Student: Which surface of the target does this nanobody cover?

Tutor: A patch of loops and neighbouring strands on an MmcQ/YjbR family DNA-binding protein from Actinomycetes. All the structures and binding effects we discuss come from prediction, not laboratory measurement.

Student: The target sequence is: MSAAGDRLQDTARKTALSLPDVSHSRPFTPRLDVYKVADKVFLIVTDDPDEQIITVKCEPEHARALERGYASITPGRYLDKRHWISLGPGRGITKQLINDAVEHSYDLVVDG

The starting nanobody is: EVQLVESGGGLVQAGGSLRLSCVASGIDIGDKLHAWYRQPPGNERDWVATIYGGGTYYADSVKGRFTVSRDNAKNTLYLQMNSLEPEDTATYYCWDASYQIWGQGTLVTVSS

Backbone model:
């Protein structure tokens, strides 16, 4: 558990809750904190001090660009690697990047 | 096309056992996040069990009686249900987190 990991996850939660019609629960395991819109998951916050990540949906081409550009962005944890990415704390993982990733995922889910 | 198909439901007396299957097509189950839910007659869909990576997680009401597992060679998710109670009567659904899809469900009826 780290302060940077806490800040990453708190930023993501705050951003998600600021978006329209978002619900928040733990609907399929006590270990994962889940944010939904239109009954679809767009943000998973992993409640594990040894793995402080968030996981979001992402367009496949954009996902690969993010993974290439940031060491702390990896293919989605336990989800389809083409459509999901996980963000951990690290170099370049700014509040703006976190906000953009959460909003992108929200938009994909609402549009899809 | 991604599909999940549940089977194995039926009528069983209290204290009995059933094994439910969920066969996936169009995706590989792998180590990805999947869950079982159930919907009792006239009620909302409730979380039952989750499997991802090497971990399994259970709702308190089924802990110790139900076991979720998978067989990647058959691309199949299982729910072993032991010591069944009338309160376990429900339609059981499997769910895939990556594509956020549900199967059509399989009915389990537990008689006293």
């Amino acid at each position: 558990m780290s302060a940077a990991g806490d800040r990453l996850q708190d930023t993501a939660r705050k951003t998600a809750l600021s978006l329209p019609d978002v619900s928040h629960s733990r609907p399929f395991t006590p270990r994962l904190d889940v944010y939904k819109v239109a009954d679809k998951v767009f943000l998973i916050v992993t409640d594990d001090p040894d793995e402080q990540i968030i996981t979001v949906k992402c367009e496949p081409e954009h996902a690969r660009a993010l993974e290439r550009g940031y060491a702390s962005i990896t293919p989605g944890r336990y989800l389809d690697k083409r459509h999901w990415i996980s963000l951990g704390p690290g170099r370049g993982i700014t509040k703006q990047l976190i906000n953009d990733a959460v909003e992108h995922s929200y938009d994909l889910v609402v549009d899809g | 096309e991604v599909q999940l198909v549940e089977s194995g439901g039926g009528l069983v007396q209290a204290g009995g056992s059933l094994r439910l299957s969920c066969v996936a097509s169009g995706i590989d189950i792998g180590d990805k996040l999947h869950a079982w839910y159930r919907q009792p007659p006239g009620n909302e869909r409730d979380w039952v069990a989750t499997i991802y990576g090497g971990g399994t997680y259970y709702a308190d009401s089924v802990k110790g009686r139900f076991t979720v597992s998978r067989d990647n060679a058959k691309n199949t998710l299982y729910l072993q249900m032991n010591s069944l109670e009338p309160e376990d009567t429900a339609t059981y659904y499997c769910w895939d987190a990556s594509y956020q899809i549900w199967g059509q469900g399989t009915l389990v009826t537990v008689s006293s």

Numbering is sequential along each chain, not an antibody scheme. Substitutions are always in the binder, and each variant builds on the current lead.

Take threonine 50 to isoleucine in CDR2 and tyrosine 99 to leucine in CDR3. Thr50 hydrogen-bonds to the target's Phe28 backbone, and Tyr99 rests against its Asp80. Which way does predicted affinity move?

Tutor: Downward. Ile50 still touches Phe28 but has no hydroxyl for that bond, and Leu99 makes no lasting contact. Binder Tyr37 also loses its bond to target Pro27. Any of these losses could contribute.

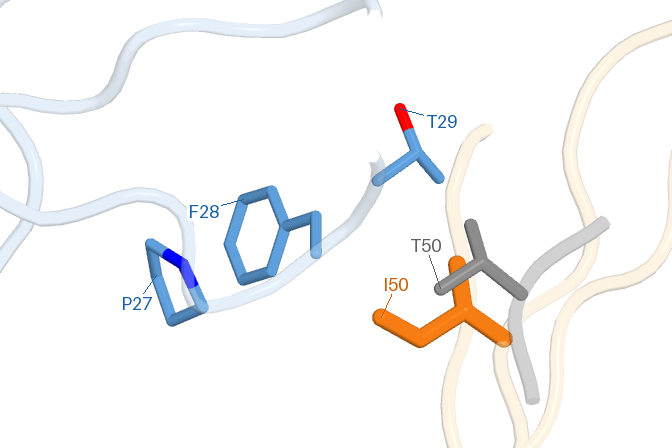
Threonine 50 to isoleucine beside Pro27, Phe28 and Thr29, with the old side chain gray, the new orange and target residues blue. In every panel, a dashed line is a polar contact in that particular model; the description keeps to bonds found in a majority of the models.

Student: Predict the shift for lysine 32 to methionine in CDR1 and glutamine 100 to tyrosine in CDR3. Lys32 lies against target Tyr78 and Leu79; Gln100 hydrogen-bonds to Lys40 and Val41.

Tutor: Affinity likely drops. The new side chains reach target Asp80 and Trp84, respectively, but the Lys40 and Pro27 bonds disappear. Extra contact apparently does not ensure a better fit.

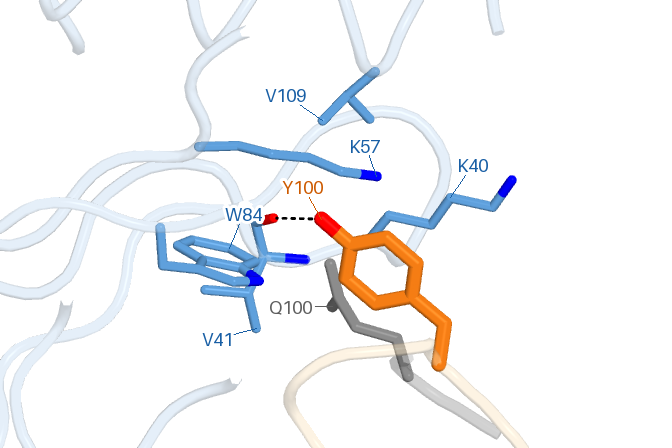
Glutamine 100 to tyrosine near target Lys40, Val41 and Trp84.

Student: Up, down or flat for tyrosine 57 to valine in CDR2 with tyrosine 99 to methionine? Tyr57 covers target Thr29 and Arg31, and Tyr99 meets Asp80.

Tutor: Down, in the prediction. Val57 no longer reaches Arg31, and Met99 finds no stable partner. Both probably cover less of the target than the rings did.

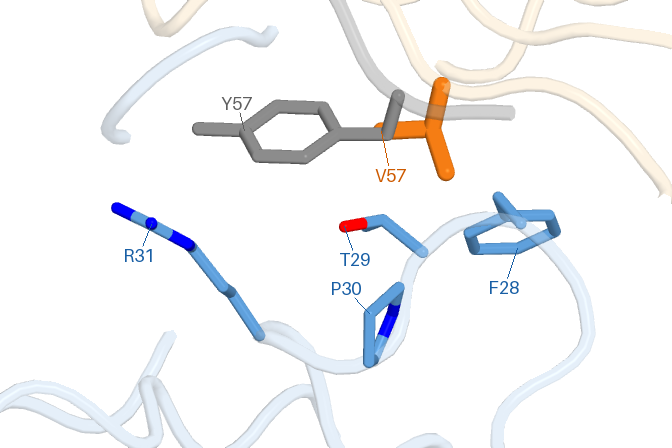
Tyrosine 57 to valine near target Thr29 and Arg31.

Student: Should I expect a boost from lysine 32 to serine and glutamine 100 to serine, shortening the residues on target Tyr78/Leu79 and Lys40/Val41?

Tutor: No, expect little change. Ser32 only grazes its partners, while Ser100 keeps the Val41 bond. Binder Tyr99 gains a hydrogen bond to target Asp80, perhaps compensating. The Pro27 bond goes again, so it seems dispensable.

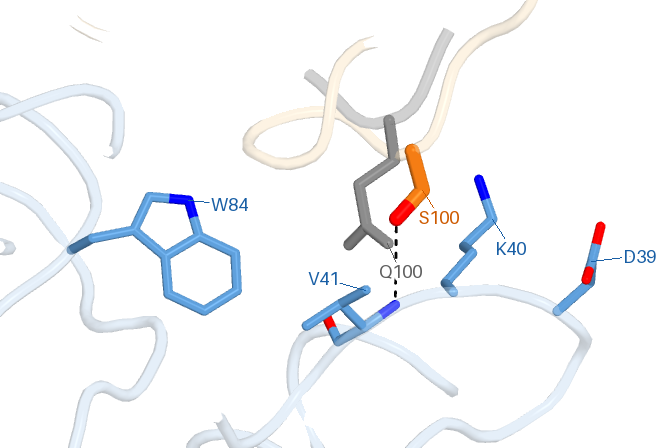
Glutamine 100 to serine near target Lys40 and Val41.

Student: In CDR2, Tyr52 touches target Thr29, Leu32 and Tyr78, while Tyr57 touches Thr29 and Arg31. Does tyrosine 52 to tryptophan with tyrosine 57 to methionine at least match the current lead?

Tutor: No, it is predicted to fall far short. There is no reliable modelled pose to inspect, though tryptophan may be too bulky here.

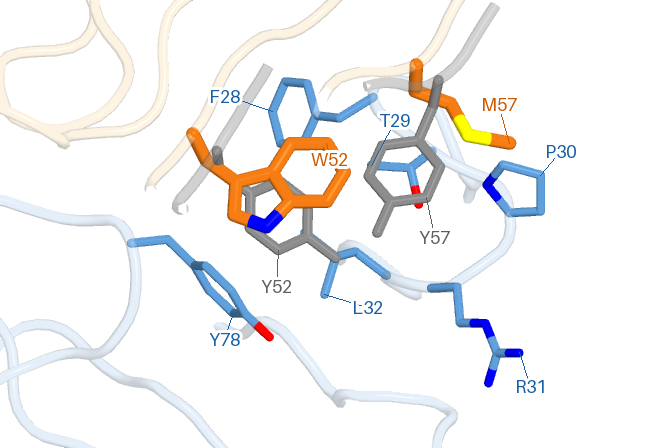
Tyrosine 52 to tryptophan and tyrosine 57 to methionine near target Thr29, Arg31 and Tyr78.

Student: Describe the change when those same rings are replaced by tyrosine 52 to alanine and tyrosine 57 to aspartate.

Tutor: Predicted affinity rises, making this the current lead. Ala52 retains only target Tyr78. Asp57 hydrogen-bonds to Thr29, touches Pro30 and forms a salt bridge with Arg31. Pairing opposite charges plausibly helps, though the smaller residue at 52 may too.

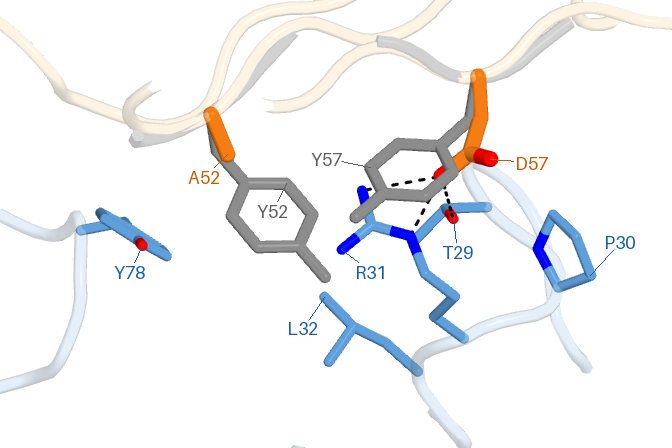
Tyrosine 52 to alanine and tyrosine 57 to aspartate near target Thr29, Arg31 and Tyr78.

Student: Which way does affinity go with lysine 32 to leucine, on target Tyr78 and Leu79, plus tyrosine 99 to phenylalanine, on Asp80?

Tutor: Upward, as modelled, and both join the current lead. Leu32 keeps the same partners, whose nonpolar surfaces probably suit it better than a charged lysine. Phe99 adds contact with target His83.

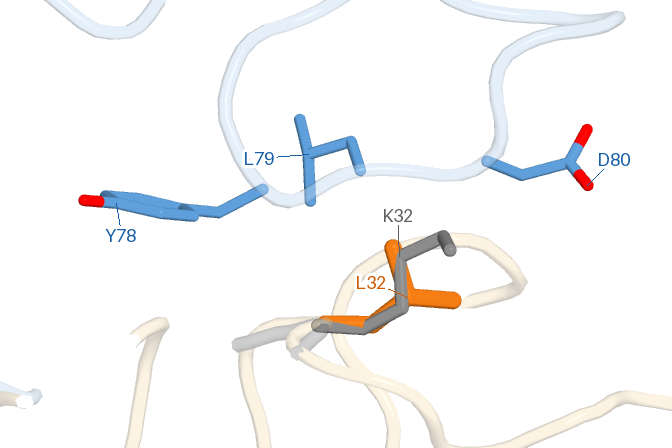
Lysine 32 to leucine near target Tyr78 and Leu79.

Student: Predict the shift for glycine 55 to asparagine and aspartate 57 to serine. Gly55, in CDR2, has no regular partner; Asp57 binds target Thr29 and Arg31.

Tutor: Affinity likely drops. Asn55 only brushes target Tyr78, and Ser57 loses both hydrogen bond and salt bridge, the probable cost.

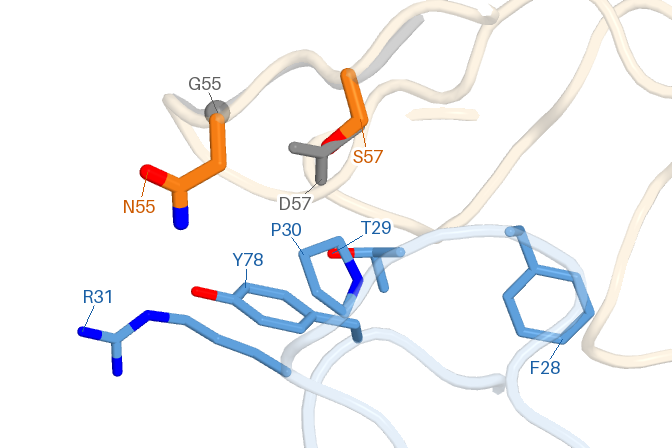
Glycine 55 to asparagine and aspartate 57 to serine near target Thr29, Arg31 and Tyr78.

Student: Up, down or flat for tryptophan 95 to leucine and serine 98 to isoleucine in CDR3? Trp95 contacts target Phe28 and Val41; Ser98 hydrogen-bonds to Asp80 and Trp84.

Tutor: Far down, by prediction, with no trustworthy pose. Losing either the broad ring or the small polar side chain might unseat the loop.

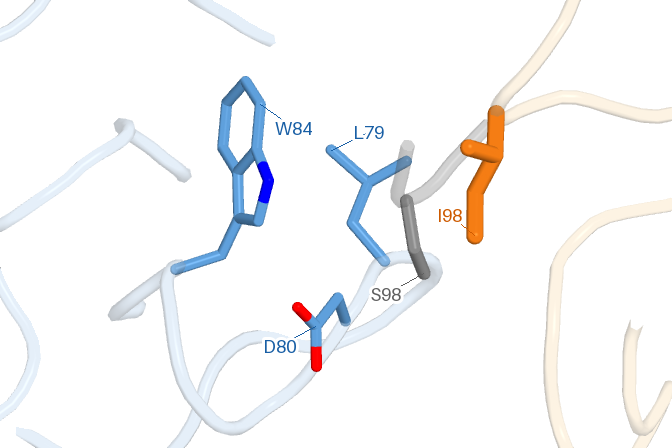
Serine 98 to isoleucine near target Asp80 and Trp84.

Student: Should leucine 32 to isoleucine with phenylalanine 99 to tyrosine boost binding? Leu32 sits on target Tyr78 and Leu79, Phe99 on Asp80 and His83.

Tutor: No, expect a steep decline. Ile32 keeps its partners and Tyr99 loses His83, which hardly explains so large a fall. Isoleucine branches closer to the backbone and may fit less well.

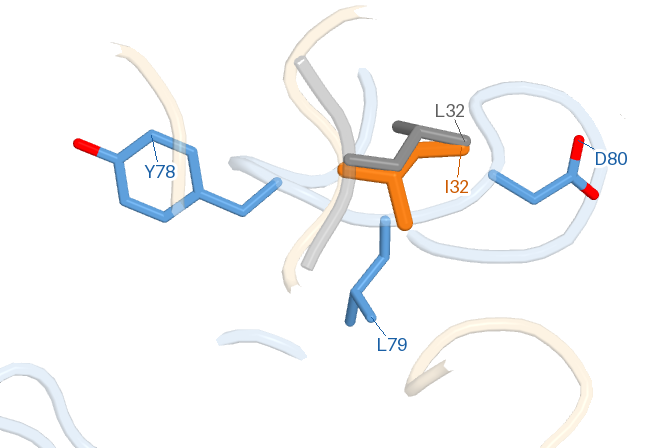
Leucine 32 to isoleucine near target Tyr78 and Leu79.

Student: Does leucine 33 to isoleucine with aspartate 57 to tyrosine hold level? Leu33, in CDR1, touches target Phe28 and bonds backbone to backbone with Tyr78; Asp57 pairs with Arg31.

Tutor: Yes, it roughly matches in predicted affinity, and the current lead stays. Tyr57 keeps only contact with target Thr29, but Ile33 and binder Asp31 gain packing against Tyr78, possibly offsetting the lost salt bridge.

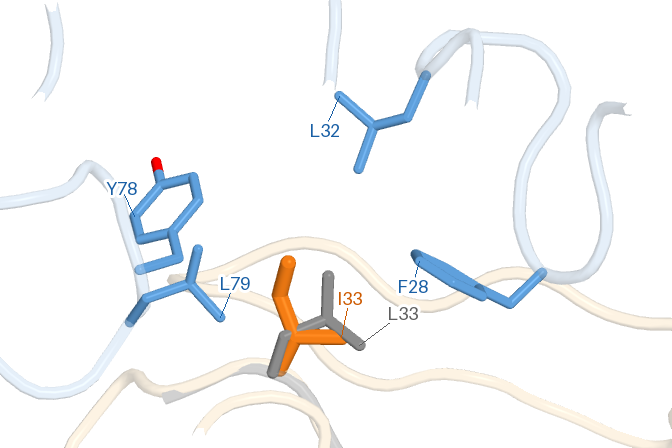
Leucine 33 to isoleucine near target Phe28 and Tyr78.

Student: Describe the change from alanine 35 to lysine with aspartate 57 to serine. Ala35, in CDR1, skims target Phe28, and Asp57 holds Thr29 and Arg31.

Tutor: Predicted affinity falls sharply, and no dependable pose emerges. Ser57 appeared earlier with a smaller loss, so I suspect the long, charged lysine beside Phe28.

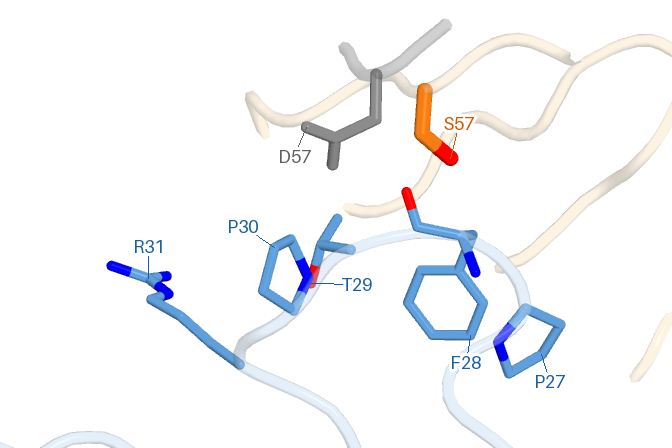
Aspartate 57 to serine near target Thr29 and Arg31.

Student: Which direction for glycine 55 to glutamate and alanine 97 to leucine? Gly55 lacks a partner, and Ala97, in CDR3, lightly touches target Leu79 and Trp84.

Tutor: Upward in the prediction, so both enter the current lead. Glu55 adds another salt bridge to target Arg31, while Leu97 nestles against Phe28, Val41 and Leu79. Charge pairing and hydrophobic filling could each contribute.

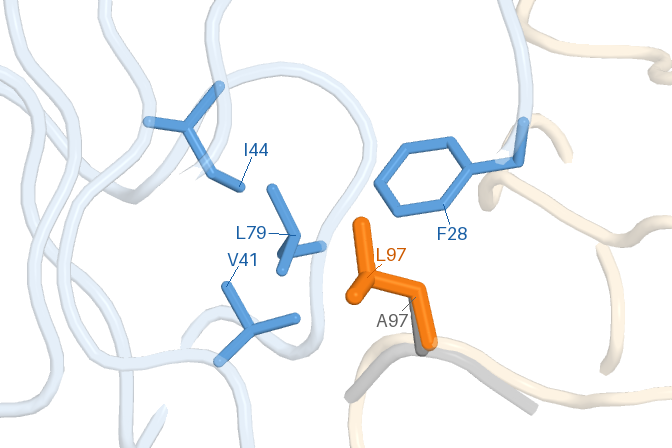
Alanine 97 to leucine among target Phe28, Val41, Ile44 and Leu79.

Student: Predict the shift for leucine 33 to phenylalanine, at target Phe28 and Tyr78, with aspartate 57 to glutamate, at Thr29, Pro30 and Arg31.

Tutor: Affinity likely drops. Phe33 keeps its contacts and Glu57 the salt bridge, but the Thr29 hydrogen bond and Pro30 contact go. Aspartate's shorter reach may fit better, or the new ring may crowd.

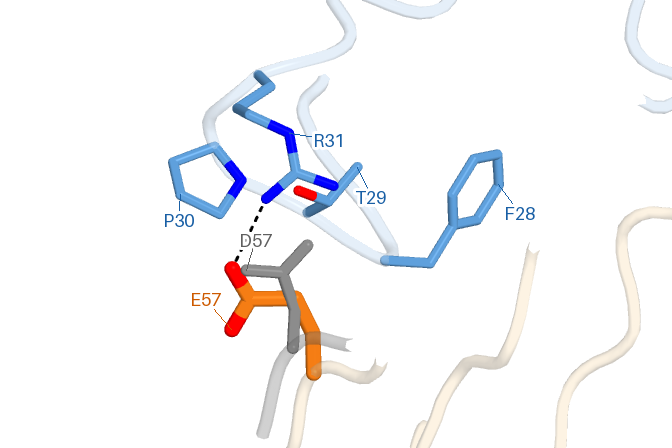
Aspartate 57 to glutamate near target Thr29, Pro30 and Arg31.

Student: Up, down or flat for leucine 32 to tyrosine, on target Tyr78 and Leu79, with glycine 53 to leucine, a CDR2 position just grazing Tyr78?

Tutor: Far down, as computed. Tyr32 extends to target Asp80 and Lys81, and Leu53 meets Arg77 and Tyr78. However, binder Asp31 and Ala52 lose Tyr78, and Phe99 loses His83, suggesting that the bulk displaces neighbours.

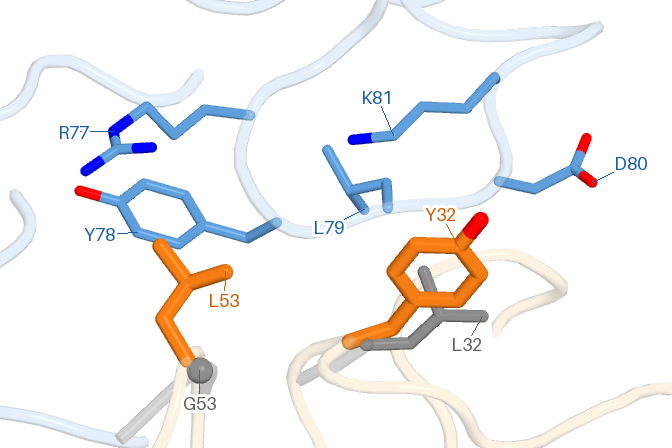
Leucine 32 to tyrosine and glycine 53 to leucine along target Arg77 to Lys81.

Student: Should I expect a boost from leucine 32 to isoleucine, on that Tyr78/Leu79 patch, with phenylalanine 99 to leucine, on target Asp80 and His83?

Tutor: No, expect a large decline. Ile32 keeps its partners, but Leu99 loses both and merely brushes target Lys40. Binder Asp31 trades Tyr78 for a salt bridge with Lys81, evidently too little compensation.

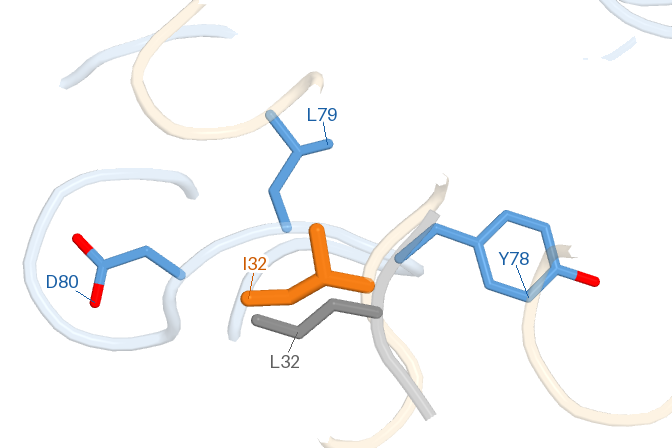
Leucine 32 to isoleucine beside target Tyr78, Leu79 and Asp80.

Student: Does glycine 53 to leucine, beside target Tyr78, with tryptophan 95 to leucine, on Phe28, clear the current lead's bar?

Tutor: No, predicted binding falls far short. Leu95 still touches Phe28 and Leu53 reaches Arg77, but binder Asp57 loses Pro30 and its Arg31 salt bridge. CDR2 may be pushed out of place, though both substitutions have accompanied large losses before.

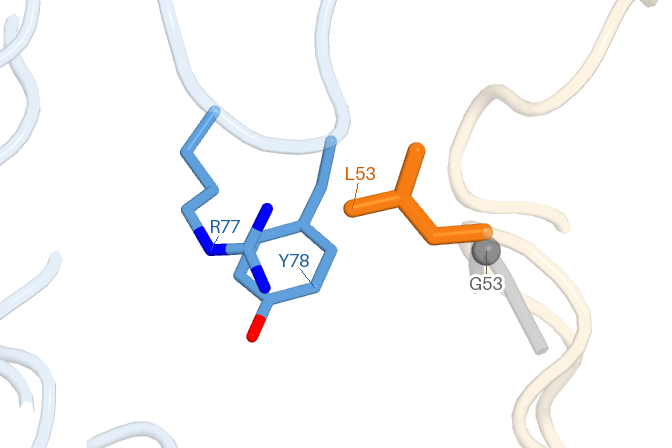
Glycine 53 to leucine near target Arg77 and Tyr78.

Student: Describe the change from leucine 32 to isoleucine, at target Tyr78 and Leu79, with serine 98 to proline, at Asp80 and Trp84.

Tutor: Predicted affinity falls steeply. Pro98 keeps the Trp84 bond but loses the one to Asp80's backbone. Ile32 again keeps its partners, yet every variant carrying it drops sharply, making it suspect although it never appears alone.

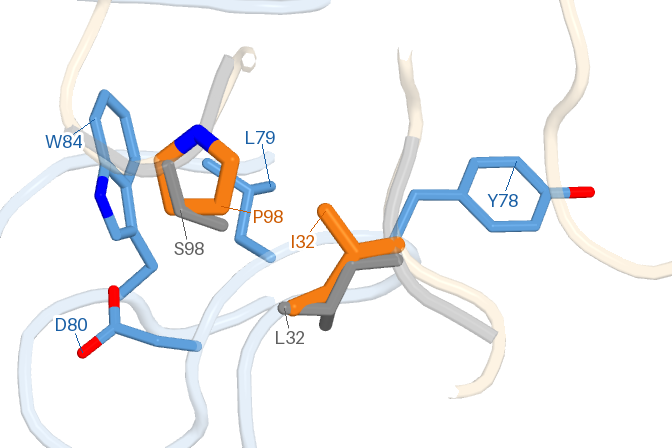
Leucine 32 to isoleucine and serine 98 to proline near target Tyr78, Leu79, Asp80 and Trp84.

Student: Which design comes out best overall?

Tutor: The one carrying Leu32, Ala52, Glu55, Asp57, Leu97 and Phe99. It has a confidently modelled interface and is predicted to bind far better than the start.

Its sequence is: EVQLVESGGGLVQAGGSLRLSCVASGIDIGDLLHAWYRQPPGNERDWVATIAGGETDYADSVKGRFTVSRDNAKNTLYLQMNSLEPEDTATYYCWDLSFQIWGQGTLVTVSS

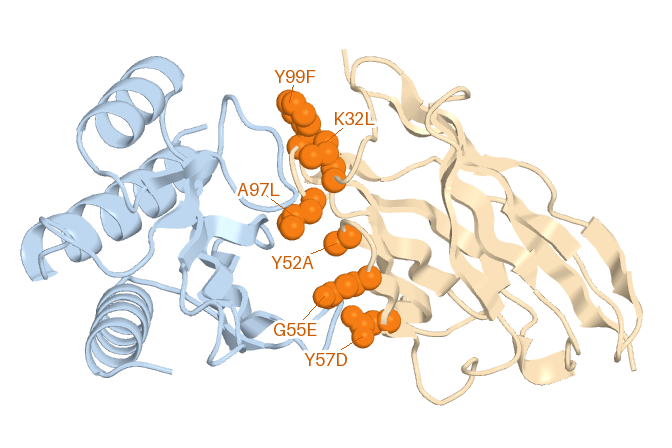
The final complex, with the target pale blue, the binder pale orange and side chains differing from the start as orange spheres.

Student: What does this target want from a binder?

Tutor: The predictions favor nonpolar side chains around its Phe28, Val41, Tyr78 and Leu79, supplied by binder Leu32, Leu33, Trp47, Trp95 and Leu97, with Phe99 against target Asp80 and His83. They favor acidic residues at binder 55 and 57 facing target Arg31, and small ones at 52 and 53. Binder Thr50, Ser98 and Gln100 provide hydrogen bonds to the target's backbone, although serine seems tolerable at 100.

Because substitutions come in pairs, individual credit and blame remain inferences. Still, the predictions argue against isoleucine or tyrosine at binder 32, lysine at 35, added bulk at 52 or 53, shrinking Trp95, replacing Ser98 with a nonpolar residue, and removing the ring at 99.